Design review of a nanobody against a STAS/SEC14 domain-containing protein

The target was a STAS/SEC14 domain-containing protein from Gammaproteobacteria, or possibly one domain of it, with this sequence: MTDFIAHGKFSVTPYGEVLLCEIQGAWNKEGSELLIEELKSLVQGFAGKKWARVMDMQSWELSTPDAISLMTDFSAWEDQHGCVLRCYIGLNPIQQQLLEMKYQHSHKPQHFSHTDTALTYAKQFLQRL

The starting nanobody was: AVQLQASGGGFVQPGGSLRLSCAASGFTNSSFALGWFRQAPGKEREFVSYIHWGTGKTYYADSVKGRFTISRDNSKNTVYLQMNSLRAEDTATYYCAKFRWVGSYLGEGDADYWGQGTQVTVSS

The predicted pose of the binder on its target:
């Protein structure tokens, strides 16, 4: 079997302990592994502080089933390493319902229309802990 | 504003080495990639290499694998391209570029900032 080349483009911007993830295009498992590697590296710099992930999905096209599963499995690691909030921008109502089913045993995903609103919400959420 | 300053080009004999530098400034604390393209006279600009700033992961065009090494120095906000075993085919203007995205398939259209070119000439 031949490994697939990573697909999916991303940018991660830290605002303190809020990580803004902007994603673009079609994603496979190998692309999701690159994003996870980046997120784990940044989280180690938080030295055990609580943190939040904000996902800007506005330029996202689709993900393969195993890419979706990999990100869902990664959420368990996040919960064990201080993730207390996940915010999403750009998901339609069906996608929101599917995401909530995948996170039914974790922090309920929060949905927003605008990235700046999600960032403000996340910063205030962390301040109130 | 992002600024990219490329330097280090010159004349070298086949089999020789050069080290290019790209000093970057004005970028925010976001995940990004820096890299190199080259353009020979009468040819299309082609990808050479890029490095993801956060993790240090590197990517190379097949034509330069094993001969060129891209690296970074975070303290100087600088990316280097060490070019070894140079061939006449490596003669080109080399351009530093900053990408908005990280990914395995970054092309010329994914670059949002370009530096000045620096000339590399490989000749007997």
């Amino acid at each position: 079997m031949t490994d697939f080349i990573a697909h999916g483009k991303f940018s991660v911007t830290p605002y303190g302990e809020v990580l803004l993830c902007e994603i673009q295009g079609a994603w496979n498992k190998e692309g999701s592994e690159l994003l996870i590697e980046e997120l784990k590296s940044l989280v180690q710099g938080f030295a055990g502080k609580k943190w939040a992930r904000v996902m800007d999905m506005q330029s996202w096209e689709l993900s393969t089933p195993d890419a979706i599963s990999l990100m869902t499995d990664f959420s368990a690691w996040e919960d064990q390493h201080g993730c207390v909030l996940r915010c999403y921008i750009g998901l339609n109502p069906i996608q929101q319902q599917l995401l909530e089913m995948k996170y039914q045993h974790s922090h309920k995903p929060q949905h927003f229309s605008h990235t700046d609103t999600a960032l403000t919400y996340a910063k205030q959420f962390l301040q109130r802990l | 504003a992002v600024q990219l300053q490329a330097s280090g080009g010159g004349f070298v004999q086949p089999g020789g080495s050069l080290r290019l530098s790209c000093a970057a400034s004005g970028f925010t604390n976001s995940s990004f990639a820096l890299g190199w393209f080259r353009q020979a006279p009468g040819k299309e600009r082609e990808f050479v290499s890029y490095i993801h700033w956060g993790t240090g992961k590197t990517y190379y065009a097949d034509s330069v694998k094993g001969r060129f090494t891209i690296s970074r120095d975070n303290s100087k906000n600088t990316v280097y391209l060490q070019m070894n075993s140079l061939r006449a085919e490596d003669t080109a203007t080399y351009y530093c570029a900053k990408f908005r995205w990280v990914g395995s398939y970054l092309g010329e259209g994914d670059a949002d900032y370009w530096g000045q070119g620096t000339q590399v000439t490989v000749s007997s």

The site on the target comprised a loop at A6 to G8, strand residues including K9 to V12, E22 and Q24, and a helical face bearing L34, E37 and E38. Numbering is sequential along each chain and follows no antibody scheme. All structures and binding outcomes here came from computation rather than experiment.

Round 1 tried S30W+S31K in CDR1. Binder S30 grazed target V12 and T13, while S31 lay against S11 and V12 and hydrogen-bonded to both and to E38. The pair was inferior by the score, leaving the starting design as the incumbent. The variant could not be placed reliably, so crowding by the larger side chains was only a possible explanation.

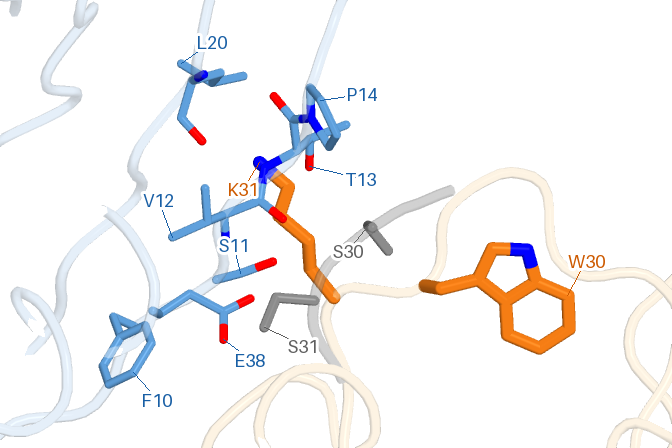
S30W+S31K is laid onto the earlier pose near target S11, V12, T13 and E38, with old side chains gray, new ones orange and target residues blue. These views use one predicted model apiece and draw its polar contacts as dashes; a bond that most other predictions lack is treated as absent in the text.

Round 2 made the single CDR3 swap G103S, at a glycine that only brushed target G8. Predicted affinity increased, and this design became the incumbent. The serine hydrogen-bonded to the G8 backbone and rested against K9. A small hydroxyl group probably suited this exposed backbone, outweighing losses elsewhere that included the bond from binder H52 to target E38.

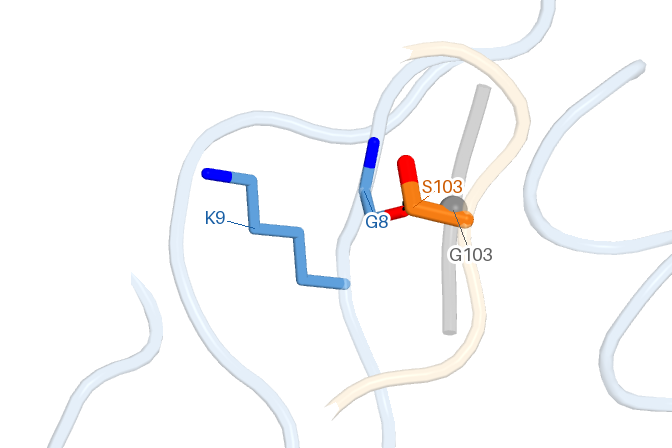
G103S is shown beside target G8 and K9.

Round 3 tested S31F+K57Q. Binder S31 hydrogen-bonded to the target's V12 backbone and touched E38, and K57 in CDR2 lay against L34. The calculation strongly disfavored the pair. No dependable pose emerged. A phenyl ring may have been too bulky for the serine's polar niche, although the loss of charge at 57 could also have mattered.

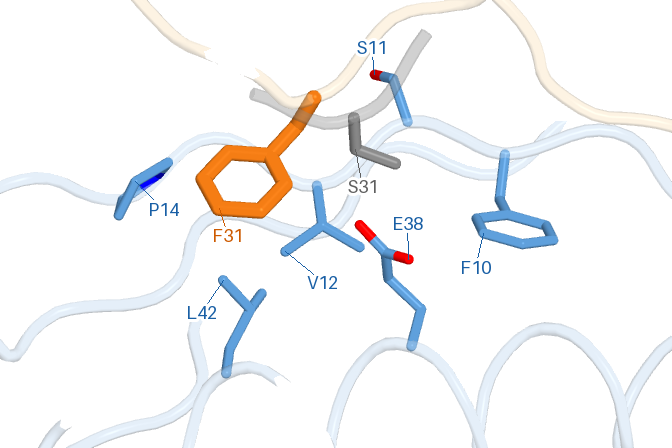
S31F is shown with target S11, V12, E38 and L42.

Round 4 brought in S31T+R100N, altering the same serine and a CDR3 arginine that formed a salt bridge with target E22. Predicted affinity decreased sharply, and the binding geometry was uncertain. Neutral asparagine could not supply a salt bridge, and threonine added a branch close to the target strand, so either might have been responsible.

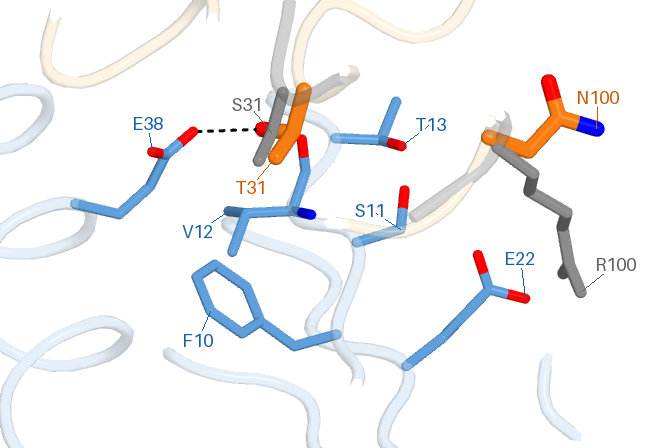
S31T+R100N is shown near target S11, V12, E22 and E38.

Round 5 placed G54Y+T55H in CDR2. G54 had skimmed target E38 and S41, and T55 had rested on E37 and E38. The swaps were expected to reduce affinity. Y54 contacted E38 and H55 hydrogen-bonded to it, but position 55 no longer met E37. These contacts did not clearly explain the decline.

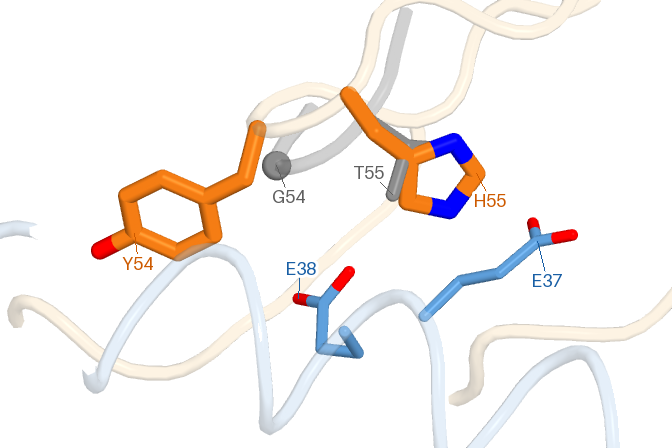
G54Y+T55H is shown with target E37 and E38.

Round 6 tried T55I+S103K, replacing the threonine against target E37 and E38 and the serine at G8 and K9. The variant was far inferior by the score and had no trustworthy pose. Isoleucine plausibly suited the acidic helix poorly, while lysine would have brought a long, positive side chain next to target K9.

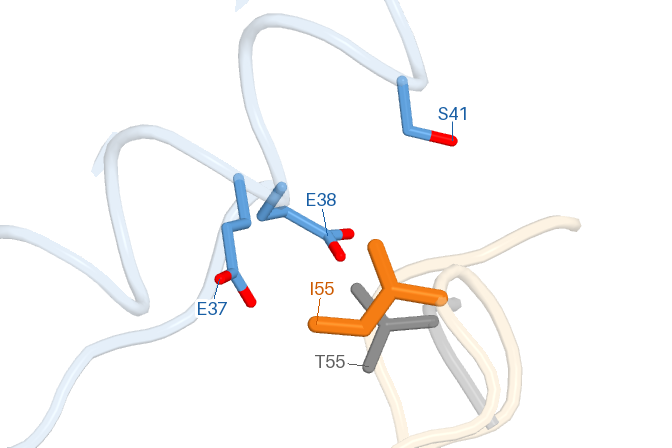
T55I is shown near target E37, E38 and S41.

Round 7 tested S103M alone, again replacing the serine bonded to the target's G8 backbone. Predicted affinity decreased greatly. Although the complex could not be modelled with confidence, this swap isolated position 103. Methionine is uncharged, which suggested that excess length or loss of the hydroxyl was enough to do harm, a reading that also fitted lysine.

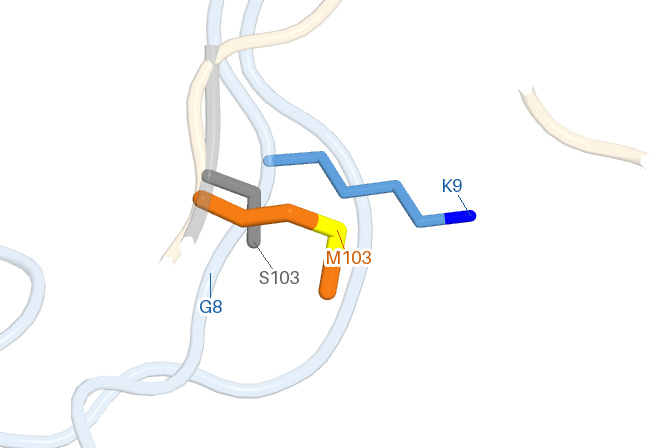
S103M is shown beside target G8 and K9.

Round 8 introduced G54S+K57R, where the glycine had scarcely reached target E38 and S41 and the lysine had leaned on L34. The calculation favored the pair, and both swaps joined G103S in the incumbent. S54 hydrogen-bonded to E38, while R57 kept the L34 contact and added a salt bridge to E37. Both appeared to complement the acidic helix, though their contributions were not separated.

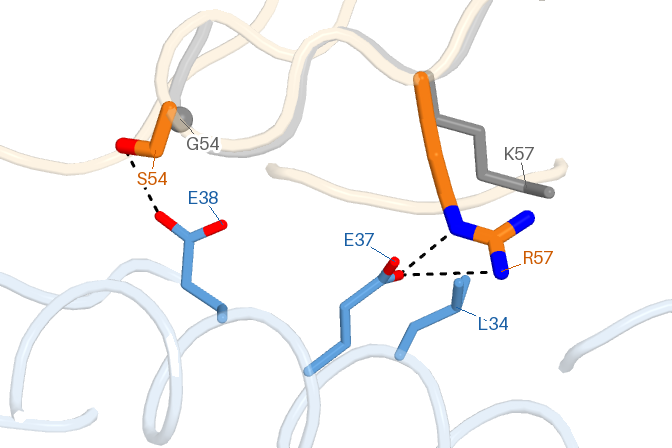
G54S+K57R is shown with target L34, E37 and E38.

Round 9 made W101L+Y105R in CDR3. W101 had spread across target K9, F10, S11, E22 and Q24, whereas Y105 had only grazed I5, A6 and K9. Predicted affinity was essentially unchanged, and the incumbent stayed. Leucine retained K9 to S11 but lost E22 and Q24, and R105 met I5. New hydrogen bonds from binder N29 and S30 to target P14 and T13, respectively, may have offset the losses.

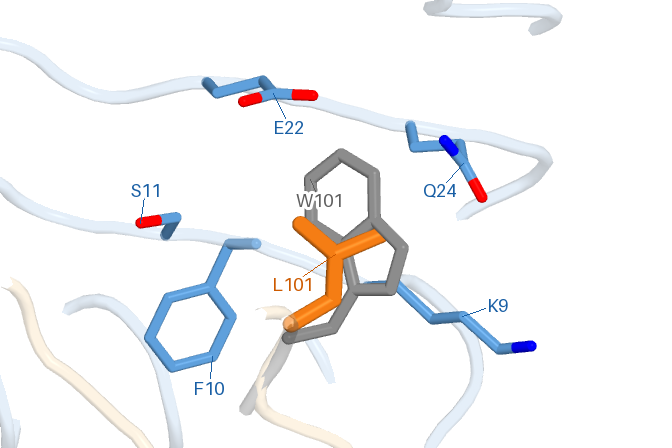
W101L is shown with target K9, F10, S11, E22 and Q24.

Round 10 tried S54H, at the serine hydrogen-bonded to target E38. The variant was level by the score and was not kept. Histidine preserved that bond and also lay against E38, suggesting that hydrogen bonding mattered more here than small size.

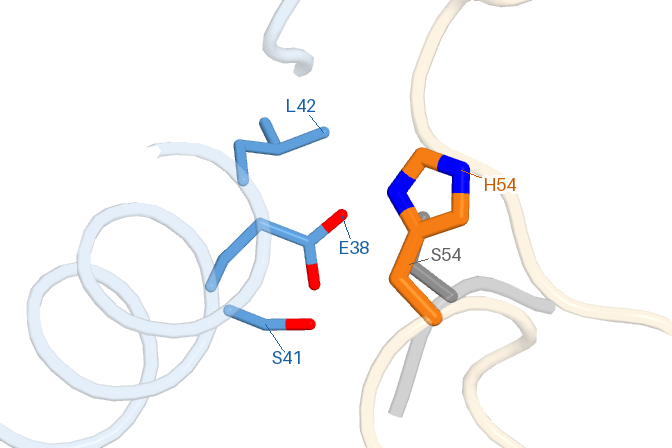
S54H is shown near target E38, S41 and L42.

Round 11 tested V102L+S104A in CDR3. V102 had touched target F10 and shared a backbone hydrogen bond with it, and S104 had bonded to the A6 backbone. The pair was far superior by the score and entered the incumbent. L102 kept both F10 interactions and reached E38, while A104 traded the hydrogen bond for nonpolar contact with A6. Binder S31 and R100 also gained hydrogen bonds to target E38 and S11, respectively. The longer leucine may have filled space between strand and helix, but neither swap was tested alone.

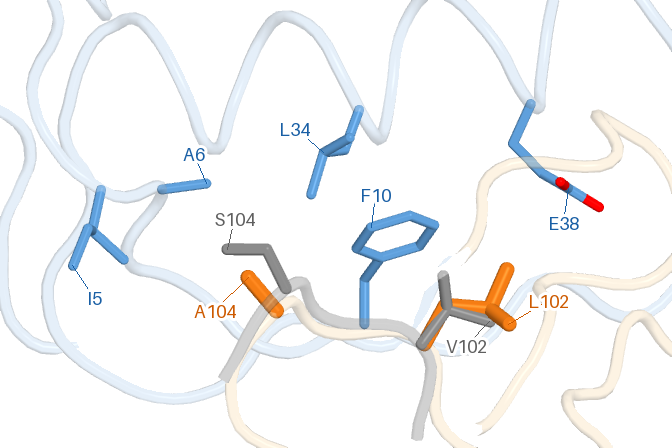
V102L+S104A is shown with target A6, F10, L34 and E38.

Round 12 brought in S30D+Y59E. S30 had no stable target contact, and Y59 in CDR2 just brushed L34. This pair was disfavored by the calculation. D30 only grazed E38, E59 found no steady partner, and both the R57 bridge to target E37 and the Y105 contact with target H7 disappeared. Added negative charge near an acidic helix was a plausible cause.

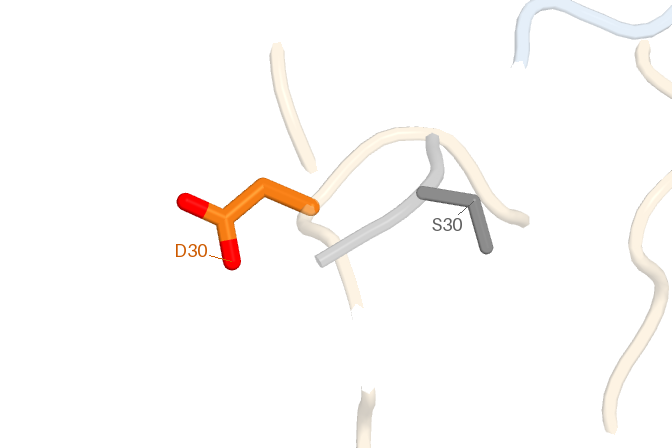
S30D is shown with the old binder laid onto the new pose and no target residue close enough to draw.

Round 13 tried W101K+Y105Q, replacing the tryptophan across the target strands and a tyrosine that now rested on H7. The calculation was about indifferent, so the incumbent remained. K101 gave up the broad contact for a hydrogen bond to Q24, while Q105 touched I5 and bonded to H7 and the A6 backbone. Gains at the target loop may have balanced losses on the strands.

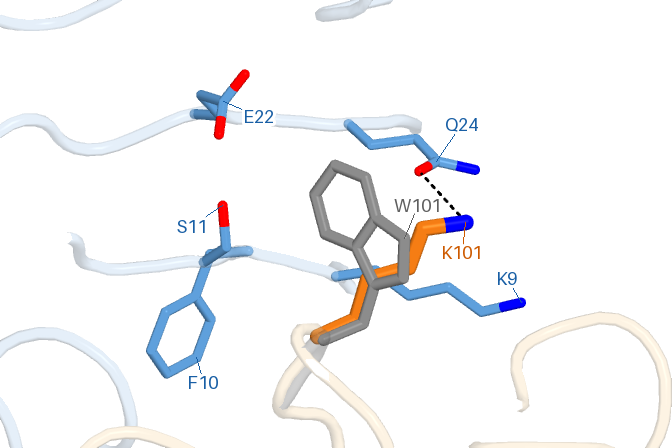
W101K is shown with target K9, F10, S11, E22 and Q24.

Round 14 made L102S+Y105G, where the leucine had contacted target F10 and E38 and the tyrosine H7. These swaps were expected to reduce affinity substantially. S102 kept its backbone bond and contact with F10 but fell short of E38, and G105 made no lasting contact. The likely cost was lost side-chain packing at one or both positions.

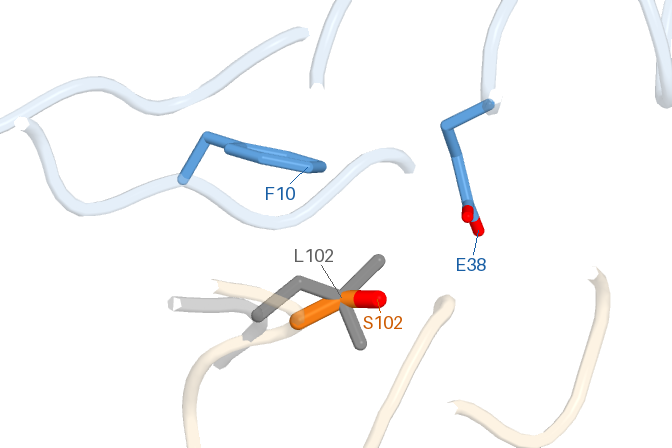
L102S is shown beside target F10 and E38.

Round 15 tested R57K+D110W. R57 had touched target L34 and bridged to E37, and D110 in CDR3 had formed a salt bridge with K9. A large decrease in predicted affinity followed. K57 retained both interactions, whereas W110 lay against K9 and Q24 without pairing charges. That lost bridge was the likelier cause, although contacts from binder S31 and Y105 also slipped.

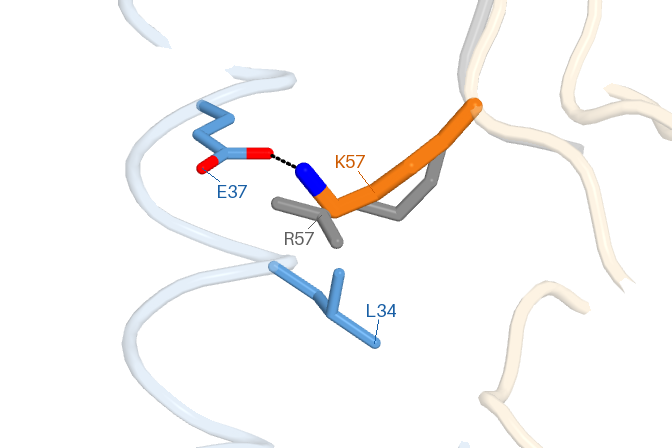
R57K is shown with target L34 and E37.

Round 16 introduced Y59M+Y105F, at tyrosines that respectively skimmed target L34 and rested on H7. The pair was heavily disfavored by the calculation. M59 had no steady contact, and F105 shifted from H7 to I5. Such modest changes did not account for the size of the drop.

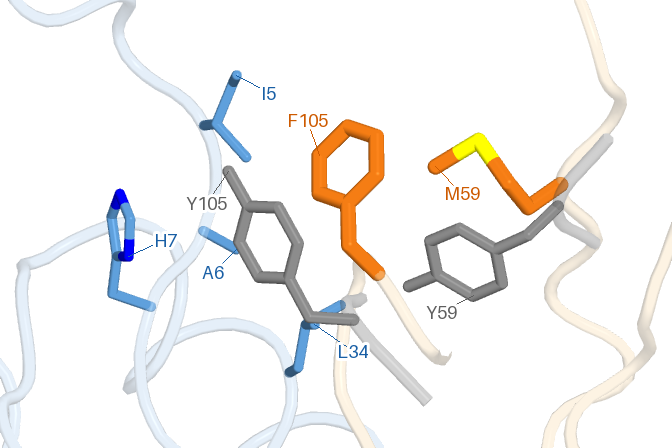
Y59M+Y105F is shown near target I5, A6, H7 and L34.

The best design was the incumbent from round 11, carrying G54S+K57R+V102L+G103S+S104A. It was far superior to the start by the score, and its interface was predicted with confidence. Its sequence was: AVQLQASGGGFVQPGGSLRLSCAASGFTNSSFALGWFRQAPGKEREFVSYIHWSTGRTYYADSVKGRFTISRDNSKNTVYLQMNSLRAEDTATYYCAKFRWLSAYLGEGDADYWGQGTQVTVSS

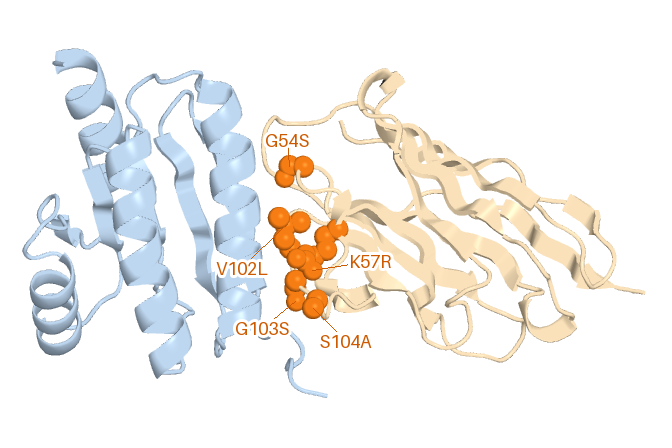
The whole final complex is shown with the target pale blue, the binder pale orange and side chains that differ from the start as orange spheres.

The predictions favored a binder whose CDR3 ran along the target's loop and strand while CDR2 engaged the acidic helix. In CDR3, that meant leucine at 102, backbone-paired with target F10, followed by a small serine at 103 beside K9 and alanine at 104 against A6. Binder R100 and D110 supplied opposite charges for target E22 and K9. On the helix, the preferred combination was a hydrogen-bond donor at 54 for E38, threonine at 55 against E37, and arginine at 57 spanning L34 and E37. In CDR1, serine at 31 linked target V12 and E38, and every pair that replaced it was disfavored.

Binder W101 made broad contact yet could be exchanged without predicted loss when 105 also became arginine or glutamine. The predictions argued most directly against a long side chain at 103. On the weaker evidence of paired swaps, they also argued against enlarging 31, removing the charges at 100 or 110, shrinking 102, placing isoleucine at 55, putting glycine or phenylalanine at 105, and adding acidic residues near the target helix.